Shaping a minibinder against the recombinase XerD

A tryptophan sits at one side of the site we are looking at, with a tyrosine, an isoleucine, histidines and several positively charged side chains making up much of the rest. The target is XerD, a tyrosine recombinase from Enterobacterales. Every structure and every effect of a mutation here is computed, not measured.

The target sequence: MTHLTTPEIELLLNSLNKEEKKLALLCLSTGARWGEAESLAAQQVLKGRVIFLNTKNGDQRIVPISDKLEKEIRGKKKMGKLFNVDYINFCKILHVVKPDLPKGQATHVLRHTFASHFMMNGGNIIALQQILGHTSIIQTMVYAHLAPDYLQHAITLNPLKGEIEVE

The starting binder, 75 residues long: MSREELRRRLLELAEQEPAAAKLIAYAEQQGLEMTDDEIEQLESIIAAKDDEDFEDDLENYEKHLKKRAAAQKAQ

This is the structural model for those sequences.
Amino acid sequence: MTHLTTPEIELLLNSLNKEEKKLALLCLSTGARWGEAESLAAQQVLKGRVIFLNTKNGDQRIVPISDKLEKEIRGKKKMGKLFNVDYINFCKILHVVKPDLPKGQATHVLRHTFASHFMMNGGNIIALQQILGHTSIIQTMVYAHLAPDYLQHAITLNPLKGEIEVE
Amino acid sequence: MSREELRRRLLELAEQEPAAAKLIAYAEQQGLEMTDDEIEQLESIIAAKDDEDFEDDLENYEKHLKKRAAAQKAQ
């Protein structure tokens, strides 16, 4: 089991301090990696979106966010780092909340949780690839099995849209 | 946990993975006594060294140690 259920998410958020909770909310809402979230600056949170930068090659990806999340993580801050979070303490709390976490999946479980719920909620896997910043769809395909059964959509997503009368 | 147990675990990590050896040496150089939680987290990272996130985990851990070292010097 590589992602958090809704009850586990609630327990986690209730176990975190204020700064840790903001960082967790960001990761759960955008699929951000720990390092991206931990280093996030107010300047990277534009109205309605977060810009994640790849410092190694200068590439960026943009993830839309709600006004509610934007207010929670940035508020009125205009410059500087958004969160001050202790990495070890955060990892410790994650393991308390979910003791069966596979080794090496501590802070990455939030990104996996975002991706898993995105797919379970009927999200488009190509959109997920863009949100996670995966260069190959193969990386994203690990989440594909969580998608709902879309086969019944063939009834309406054809050129006739489920109709047989052309007039 | 005893200091002997902690030392044994650190030596095993250093022998297992050069990246772990570098982090442990850095902590020693900075006069940081690694906590039980820090050792457990490092063990968890090394156990998953084939994971796609391994390099990111090492970077996050290193940043943590650097932050601790900076805080210690400020006092």
């Amino acid at each position: 089991m590589t992602h958090l259920t809704t009850p586990e998410i609630e327990l986690l958020l209730n176990s975190l301090n204020k700064e840790e909770k903001k960082l967790a909310l960001l990761c759960l809402s955008t699929g951000a990696r720990w390092g991206e979230a931990e280093s996030l600056a107010a300047q990277q949170v534009l109205k309605g979106r977060v810009i994640f930068l790849n410092t190694k090659n200068g590439d960026q990806r943009i993830v839309p966010i709600s006004d509610k999340l934007e207010k929670e993580i940035r508020g009125k801050k205009k410059m500087g780092k958004l969160f001050n979070v202790d990495y070890i303490n955060f990892c410790k709390i994650l393991h308390v909340v979910k003791p069966d976490l596979p080794k090496g999946q501590a802070t990455h479980v939030l990104r996996h949780t975002f991706a898993s719920h995105f797919m379970m909620n009927g999200g488009n896997i190509i959109a997920l690839q863009q949100i996670l910043g995966h260069t190959s769809i193969i990386q994203t395909m690990v989440y594909a099995h969580l998608a709902p059964d879309y086969l019944q959509h063939a009834i309406t997503l054809n050129p006739l849209k489920g109709e047989i009368e052309v007039e | 946990m005893s200091r002997e147990e902690l030392r044994r675990r650190l030596l095993e990590l250093a022998e297992q993975e050069p990246a772990a050896a570098k982090l442990i040496a850095y902590a020693e150089q900075q006069g940081l006594e690694m906590t039980d939680d820090e050792i457990e987290q490092l063990e968890s990272i090394i156990a998953a060294k084939d994971d796609e996130d391994f390099e990111d985990d090492l970077e996050n851990y290193e940043k943590h140690l650097k932050k601790r070292a900076a805080a210690q010097k400020a006092q």

The binder meets the target with its third and fourth helices. Each variant is compared with the parent sequence, meaning the best design up to that point.

We begin with D56E, in the fourth helix, where the binder's Asp56 forms a salt bridge with the target's Arg33. In the prediction, D56E seems to enhance affinity. Glutamate keeps the bridge and also rests against Arg33 and the target's His108, probably thanks to its extra methylene. It enters the parent sequence.

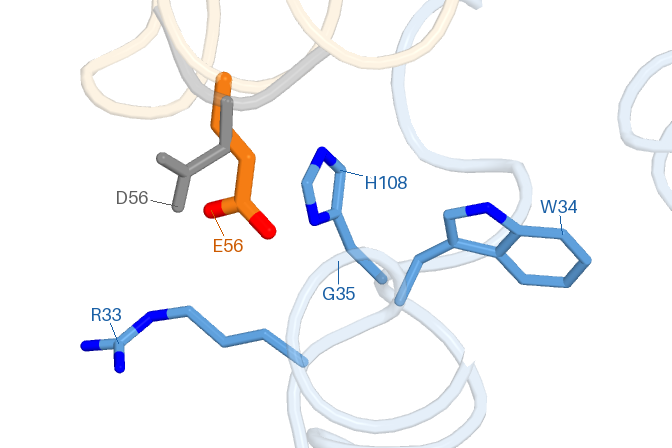
D56E, with the old side chain gray, the new one orange, and the target's Arg33, Trp34, Gly35 and His108 blue. Here and below, any dashes link polar atoms that lie close in one sampled model; the text counts only contacts that most of the models share.

E59F, on the same helix, replaces a glutamate that only grazes the target's Lys56. Computationally, this binder binds less favorably than the parent. The phenylalanine finds no lasting partner, and although the binder's Asp53 gains a hydrogen bond to the target's His108, losing a negative charge near the lysine may matter more.

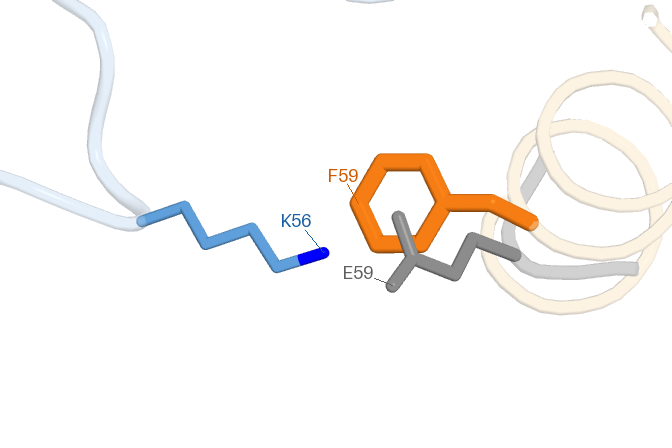
E59F beside the target's Lys56.

S44D, in the third helix, changes a serine that hydrogen-bonds to the backbone of the target's Gly104. The predicted effect on binding is favorable. Aspartate preserves that bond and settles against the target's Lys103, whose positive charge plausibly suits it. We carry S44D forward.

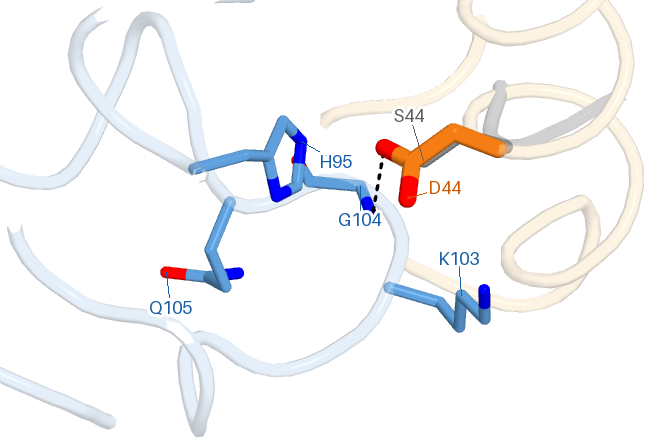
S44D with the target's His95, Lys103, Gly104 and Gln105.

D53Y alters a fourth-helix aspartate lying against the target's His108. It seems to leave predicted affinity intact. The tyrosine touches both His108 and the target's His112, hydrogen-bonding to the latter, yet the added contacts bring no clear gain. The parent is unchanged.

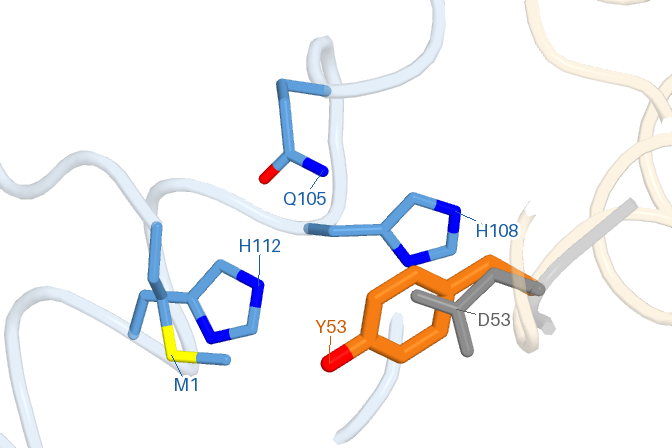
D53Y among the target's Met1, Gln105, His108 and His112.

E38D/Q41M/E56K involves both helices. The binder's Glu38 rests on the target's Ile88, its Gln41 touches Tyr87, Ile88 and Cys91 and hydrogen-bonds to the tyrosine, and its Glu56 pairs with Arg33. Computationally, this variant binds far less favorably than the parent, and cannot be placed with confidence. A lysine facing an arginine is a natural suspect, but three things change at once.

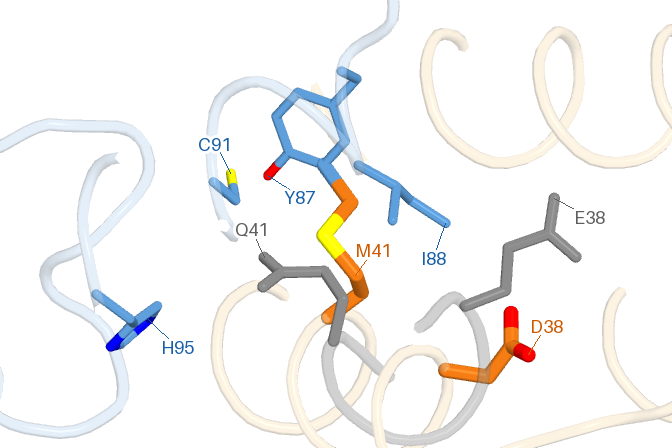
Q41M and E38D with the target's Tyr87, Ile88, Cys91 and His95.

In E38N/A47I/D57G, the old side chains touch the target's Ile88, Lys103 and His108 respectively, with the binder's Asp57 also hydrogen-bonding to that histidine. The predicted effect is strongly unfavorable, and no reliable bound arrangement emerges. Glycine gives up the side-chain bond and may loosen the helix, though its share of the loss is unknown.

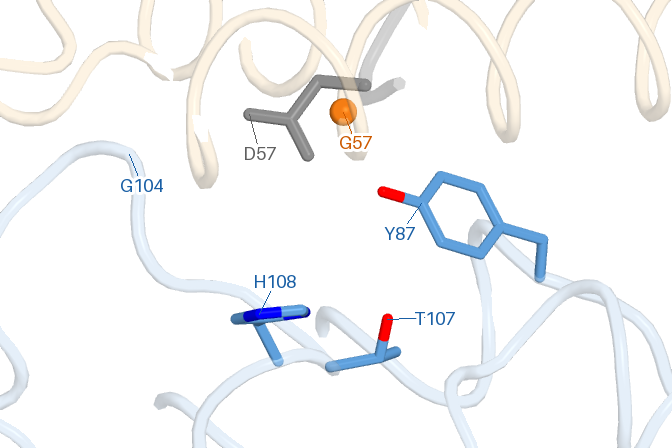
D57G near the target's Tyr87, Gly104, Thr107 and His108.

E38L/D57L/E59D revisits the binder's contacts with Ile88 and His108, and its faint one with the target's Lys56. The combination seems to diminish predicted affinity sharply. Leu38 still meets Ile88, and Leu57 lies against Gly104 and His108 but cannot hydrogen-bond through its side chain. Asp59 has no stable partner, and the binder's Ala47 and Tyr61 lose touch with Lys103 and Tyr87. The missing bond may contribute.

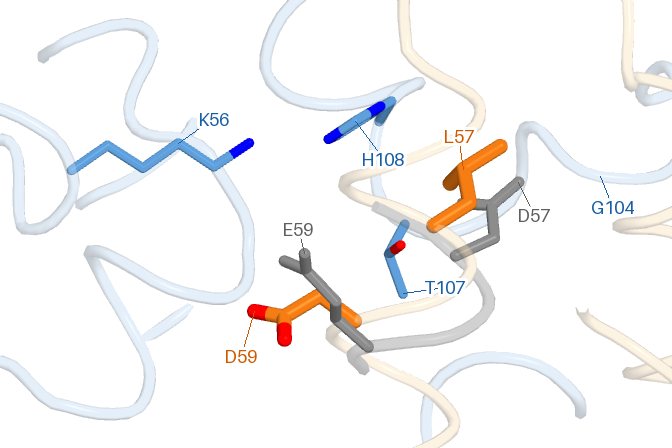
D57L and E59D with the target's Lys56, Gly104, Thr107 and His108.

E56I changes only the glutamate that bridges to the target's Arg33 and leans on His108. Computationally, the binder fares far worse than the parent, with no trustworthy placement. Isoleucine cannot pair with arginine, and its branched shape suits a helix less well, so this position probably needs its acid.

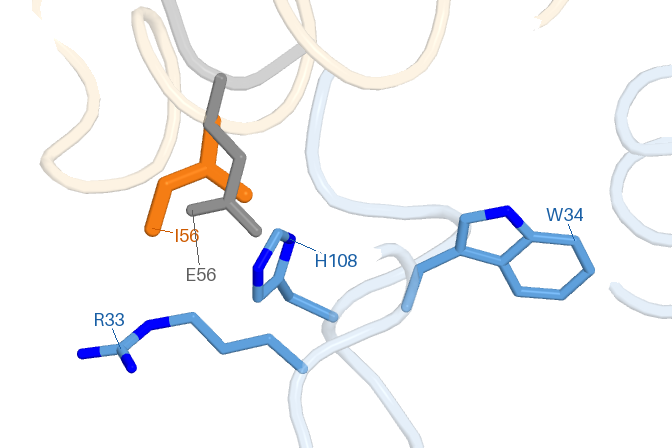
E56I with the target's Arg33, Trp34 and His108.

D37Y replaces a third-helix aspartate salt-bridged to the target's Lys92. The modelled effect on binding is strongly unfavorable. The ring reaches the target's Ile88, Cys91, Lys92 and Lys103, but the bridge is gone. The binder's Glu40 and Gln41 gain bonds to Lys103, while Gln41 leaves Ile88 and Cys91 and Asp44 leaves Lys103. The bulky ring apparently disturbs its neighbors as well as removing a useful charge.

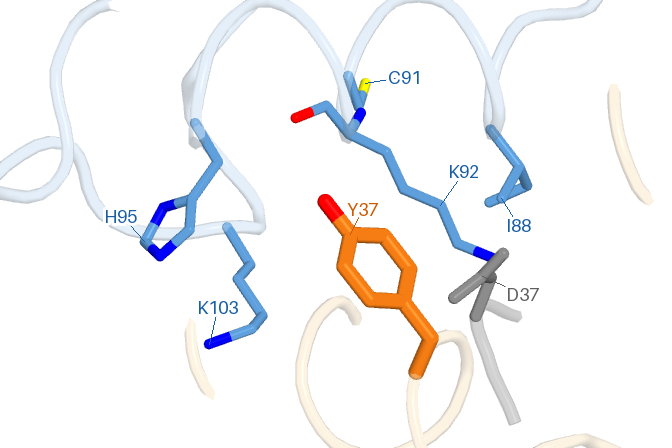
D37Y amid the target's Ile88, Cys91, Lys92, His95 and Lys103.

K67L, late in the fourth helix, removes a lysine that bridges to the target's Glu38 and hydrogen-bonds to Asn84 and the Val85 backbone, while sitting near the like-charged Lys81. It seems to diminish predicted affinity. Leucine merely brushes the target's Glu38 and Lys81, suggesting that the polar bonds outweigh any repulsion.

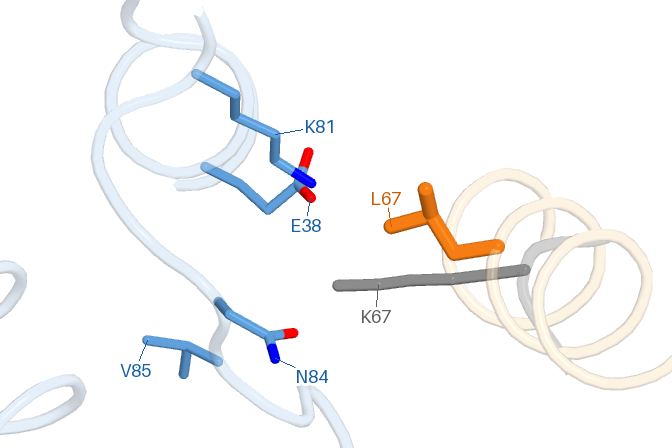
K67L with the target's Glu38, Lys81, Asn84 and Val85.

A47E/D53H/K63R changes binder residues touching Lys103 and His108, plus a lysine salt-bridged to the target's Glu38. Computationally, it binds unfavorably compared with the parent. All three contacts survive, and His53 adds a hydrogen bond to His112. Elsewhere, however, the binder's Gln41 comes off Tyr87, Asp44 loses its bond to Gly104, and Glu56 loses its bridge to Arg33, which may explain the decline.

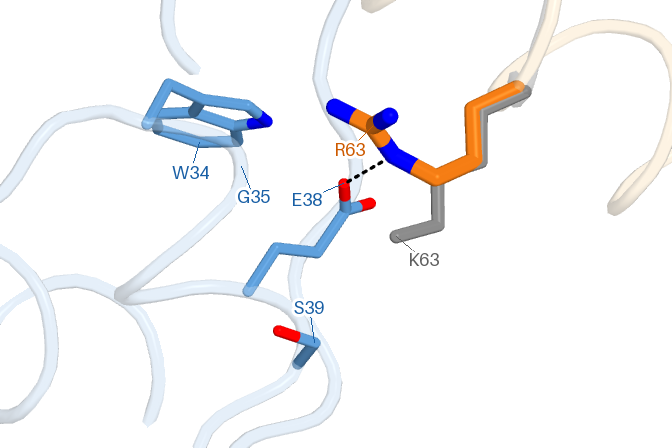
K63R with the target's Trp34, Gly35, Glu38 and Ser39.

D53Y/D57N/K63R changes both binder aspartates at the target's His108, along with that same bridging lysine. The predicted effect is favorable. Tyr53 again reaches His112, Arg63 keeps the bridge to the target's Glu38, and Asn57 hydrogen-bonds to both His108 and the Gly104 backbone, though the binder's Gln41 and Tyr61 let go of Tyr87. An amide can donate a hydrogen bond as well as accept one, which may help, but Asn57 is never tested alone and the credit belongs to the set. All three join the parent sequence.

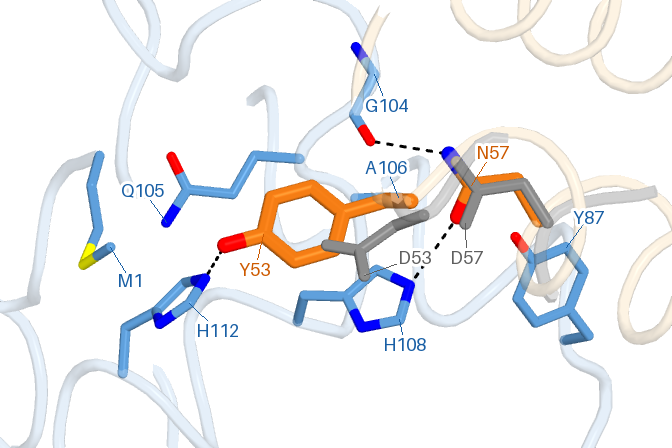
D57N and D53Y with target residues including Tyr87, Gly104, His108 and His112.

D51S/E62D/A69V changes a binder loop residue that skims the target's Lys103 and two fourth-helix residues with no consistent contact. It seems to leave modelled affinity intact. Ser51 just brushes Gly104 and the other two remain uninvolved, as we might expect away from the main interface. We keep the parent.

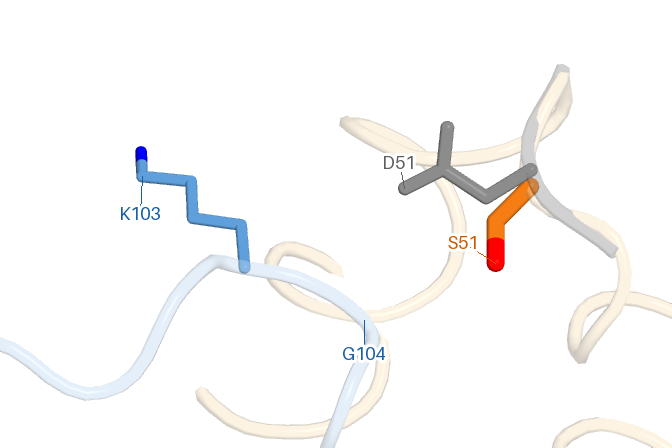
D51S beside the target's Lys103 and Gly104.

E38G/Q41N/N60R alters the binder's contacts with the target's Ile88 and Cys91, and an asparagine nestled against Trp34 and Tyr87. Computationally, it binds far less favorably than the parent, and its position on the target is uncertain. Shortening two side chains while enlarging a third could spoil the fit, but we cannot separate the causes.

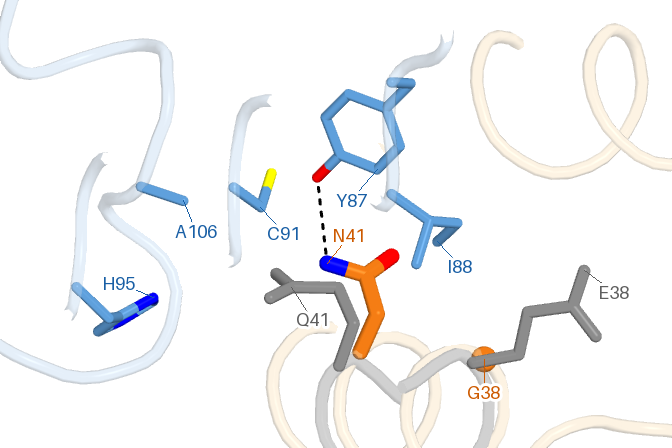
Q41N and E38G with the target's Tyr87, Ile88, Cys91, His95 and Ala106.

D50E lengthens a binder loop aspartate that has no regular target partner. The predicted effect is unfavorable. Glutamate finds no partner either, and the only addition is the binder's Arg63 resting against the target's Glu38. The contacts do not explain this result.

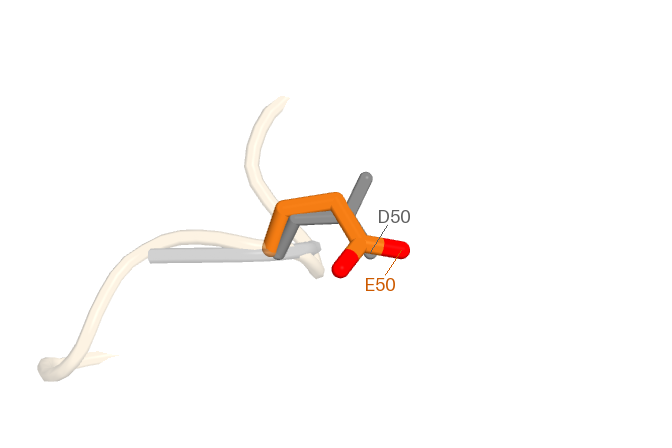
D50E, with no target residue near enough to draw.

D44E/R63S/H64F changes the binder's aspartate at Lys103 and Gly104, its arginine paired with the target's Glu38, and a histidine lying on Tyr87 and Ile88. It seems to diminish predicted affinity greatly. Phe64 keeps the histidine's partners, but Glu44, still at Lys103, trades the Gly104 bond for one to His95. Ser63 hardly reaches the target's Glu38, and Ala47 leaves Lys103. The lost bridge and backbone bond are plausible causes.

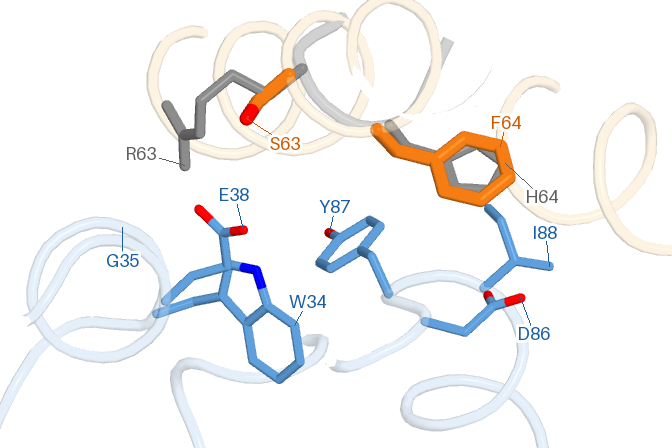
H64F and R63S with target residues including Trp34, Glu38, Tyr87 and Ile88.

A47R/E56W/H64W puts large side chains where the binder touches Lys103, bridges to Arg33, and covers Tyr87 and Ile88. Computationally, it falls far below the parent. Both tryptophans keep their predecessors' neighbors, but the Arg33 bridge disappears, Arg47 makes no lasting contact, and the binder's Lys67 comes near the target's Lys81. Poorer charge pairing is a likely contributor.

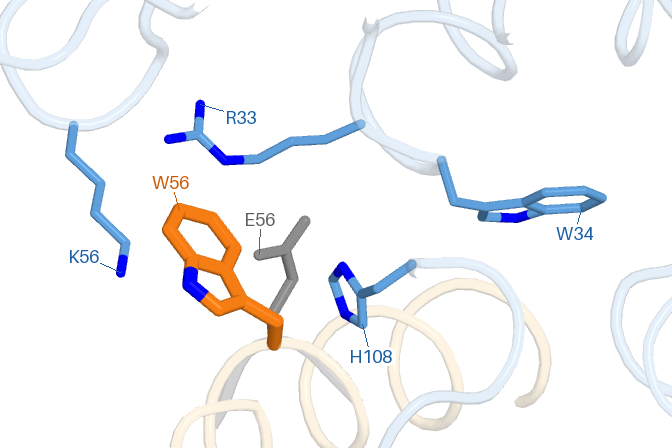
E56W with the target's Arg33, Trp34, Lys56 and His108.

D44F/A47L/E56Q replaces two binder residues on the Lys103 loop, one of them bonded to Gly104, and the glutamate paired with Arg33. The predicted effect is strongly unfavorable, with no dependable bound structure. Two acids vanish from a positively charged surface, which may be the trouble, though added bulk could matter too.

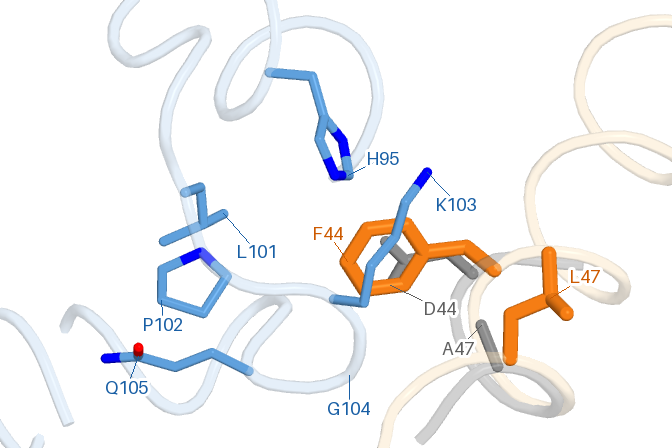
D44F and A47L, laid onto the earlier design's pose, with target residues including His95, Lys103 and Gly104.

The best design overall therefore carries S44D/D53Y/E56 as a glutamate in place of the original aspartate, together with D57N and K63R; in full, S44D/D53Y/D56E/D57N/K63R. Its predicted binding is far better than the starting binder's, and its interface is modelled with confidence.

Its sequence: MSREELRRRLLELAEQEPAAAKLIAYAEQQGLEMTDDEIEQLEDIIAAKDDEYFEENLENYERHLKKRAAAQKAQ

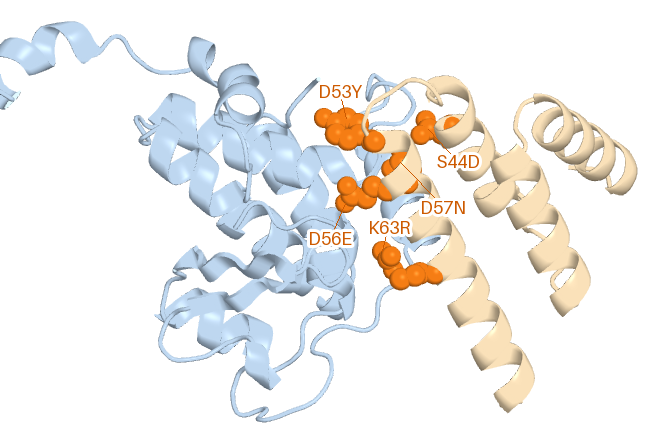
The final complex, with the target pale blue, the binder pale orange, and side chains that differ from the start as orange spheres.

So what does this target want? The predictions favor acids facing its positive residues: binder Glu56 at Arg33, Asp37 at Lys92, Asp44 at Lys103 and the Gly104 backbone, and Glu59, which in the final model bridges to the target's Lys56. They favor a positive side chain at binder position 63, opposite the target's Glu38, and a lysine at 67 that can bond to the Val85 backbone. Around the target's His108 and His112, they favor hydrogen-bonding side chains, with Tyr53 and Asn57 supported as a set with Arg63.

The binder's Glu38, Gln41, Asn60, Tyr61 and His64 cover the target's patch of Trp34, Tyr87, Ile88 and Cys91, and its small Ala47 fits against Lys103. These seem best retained, although those that are mutated here change only in combinations. Above all, the predictions argue against trading a salt bridge for hydrophobic bulk, even when the larger side chain touches more of the target.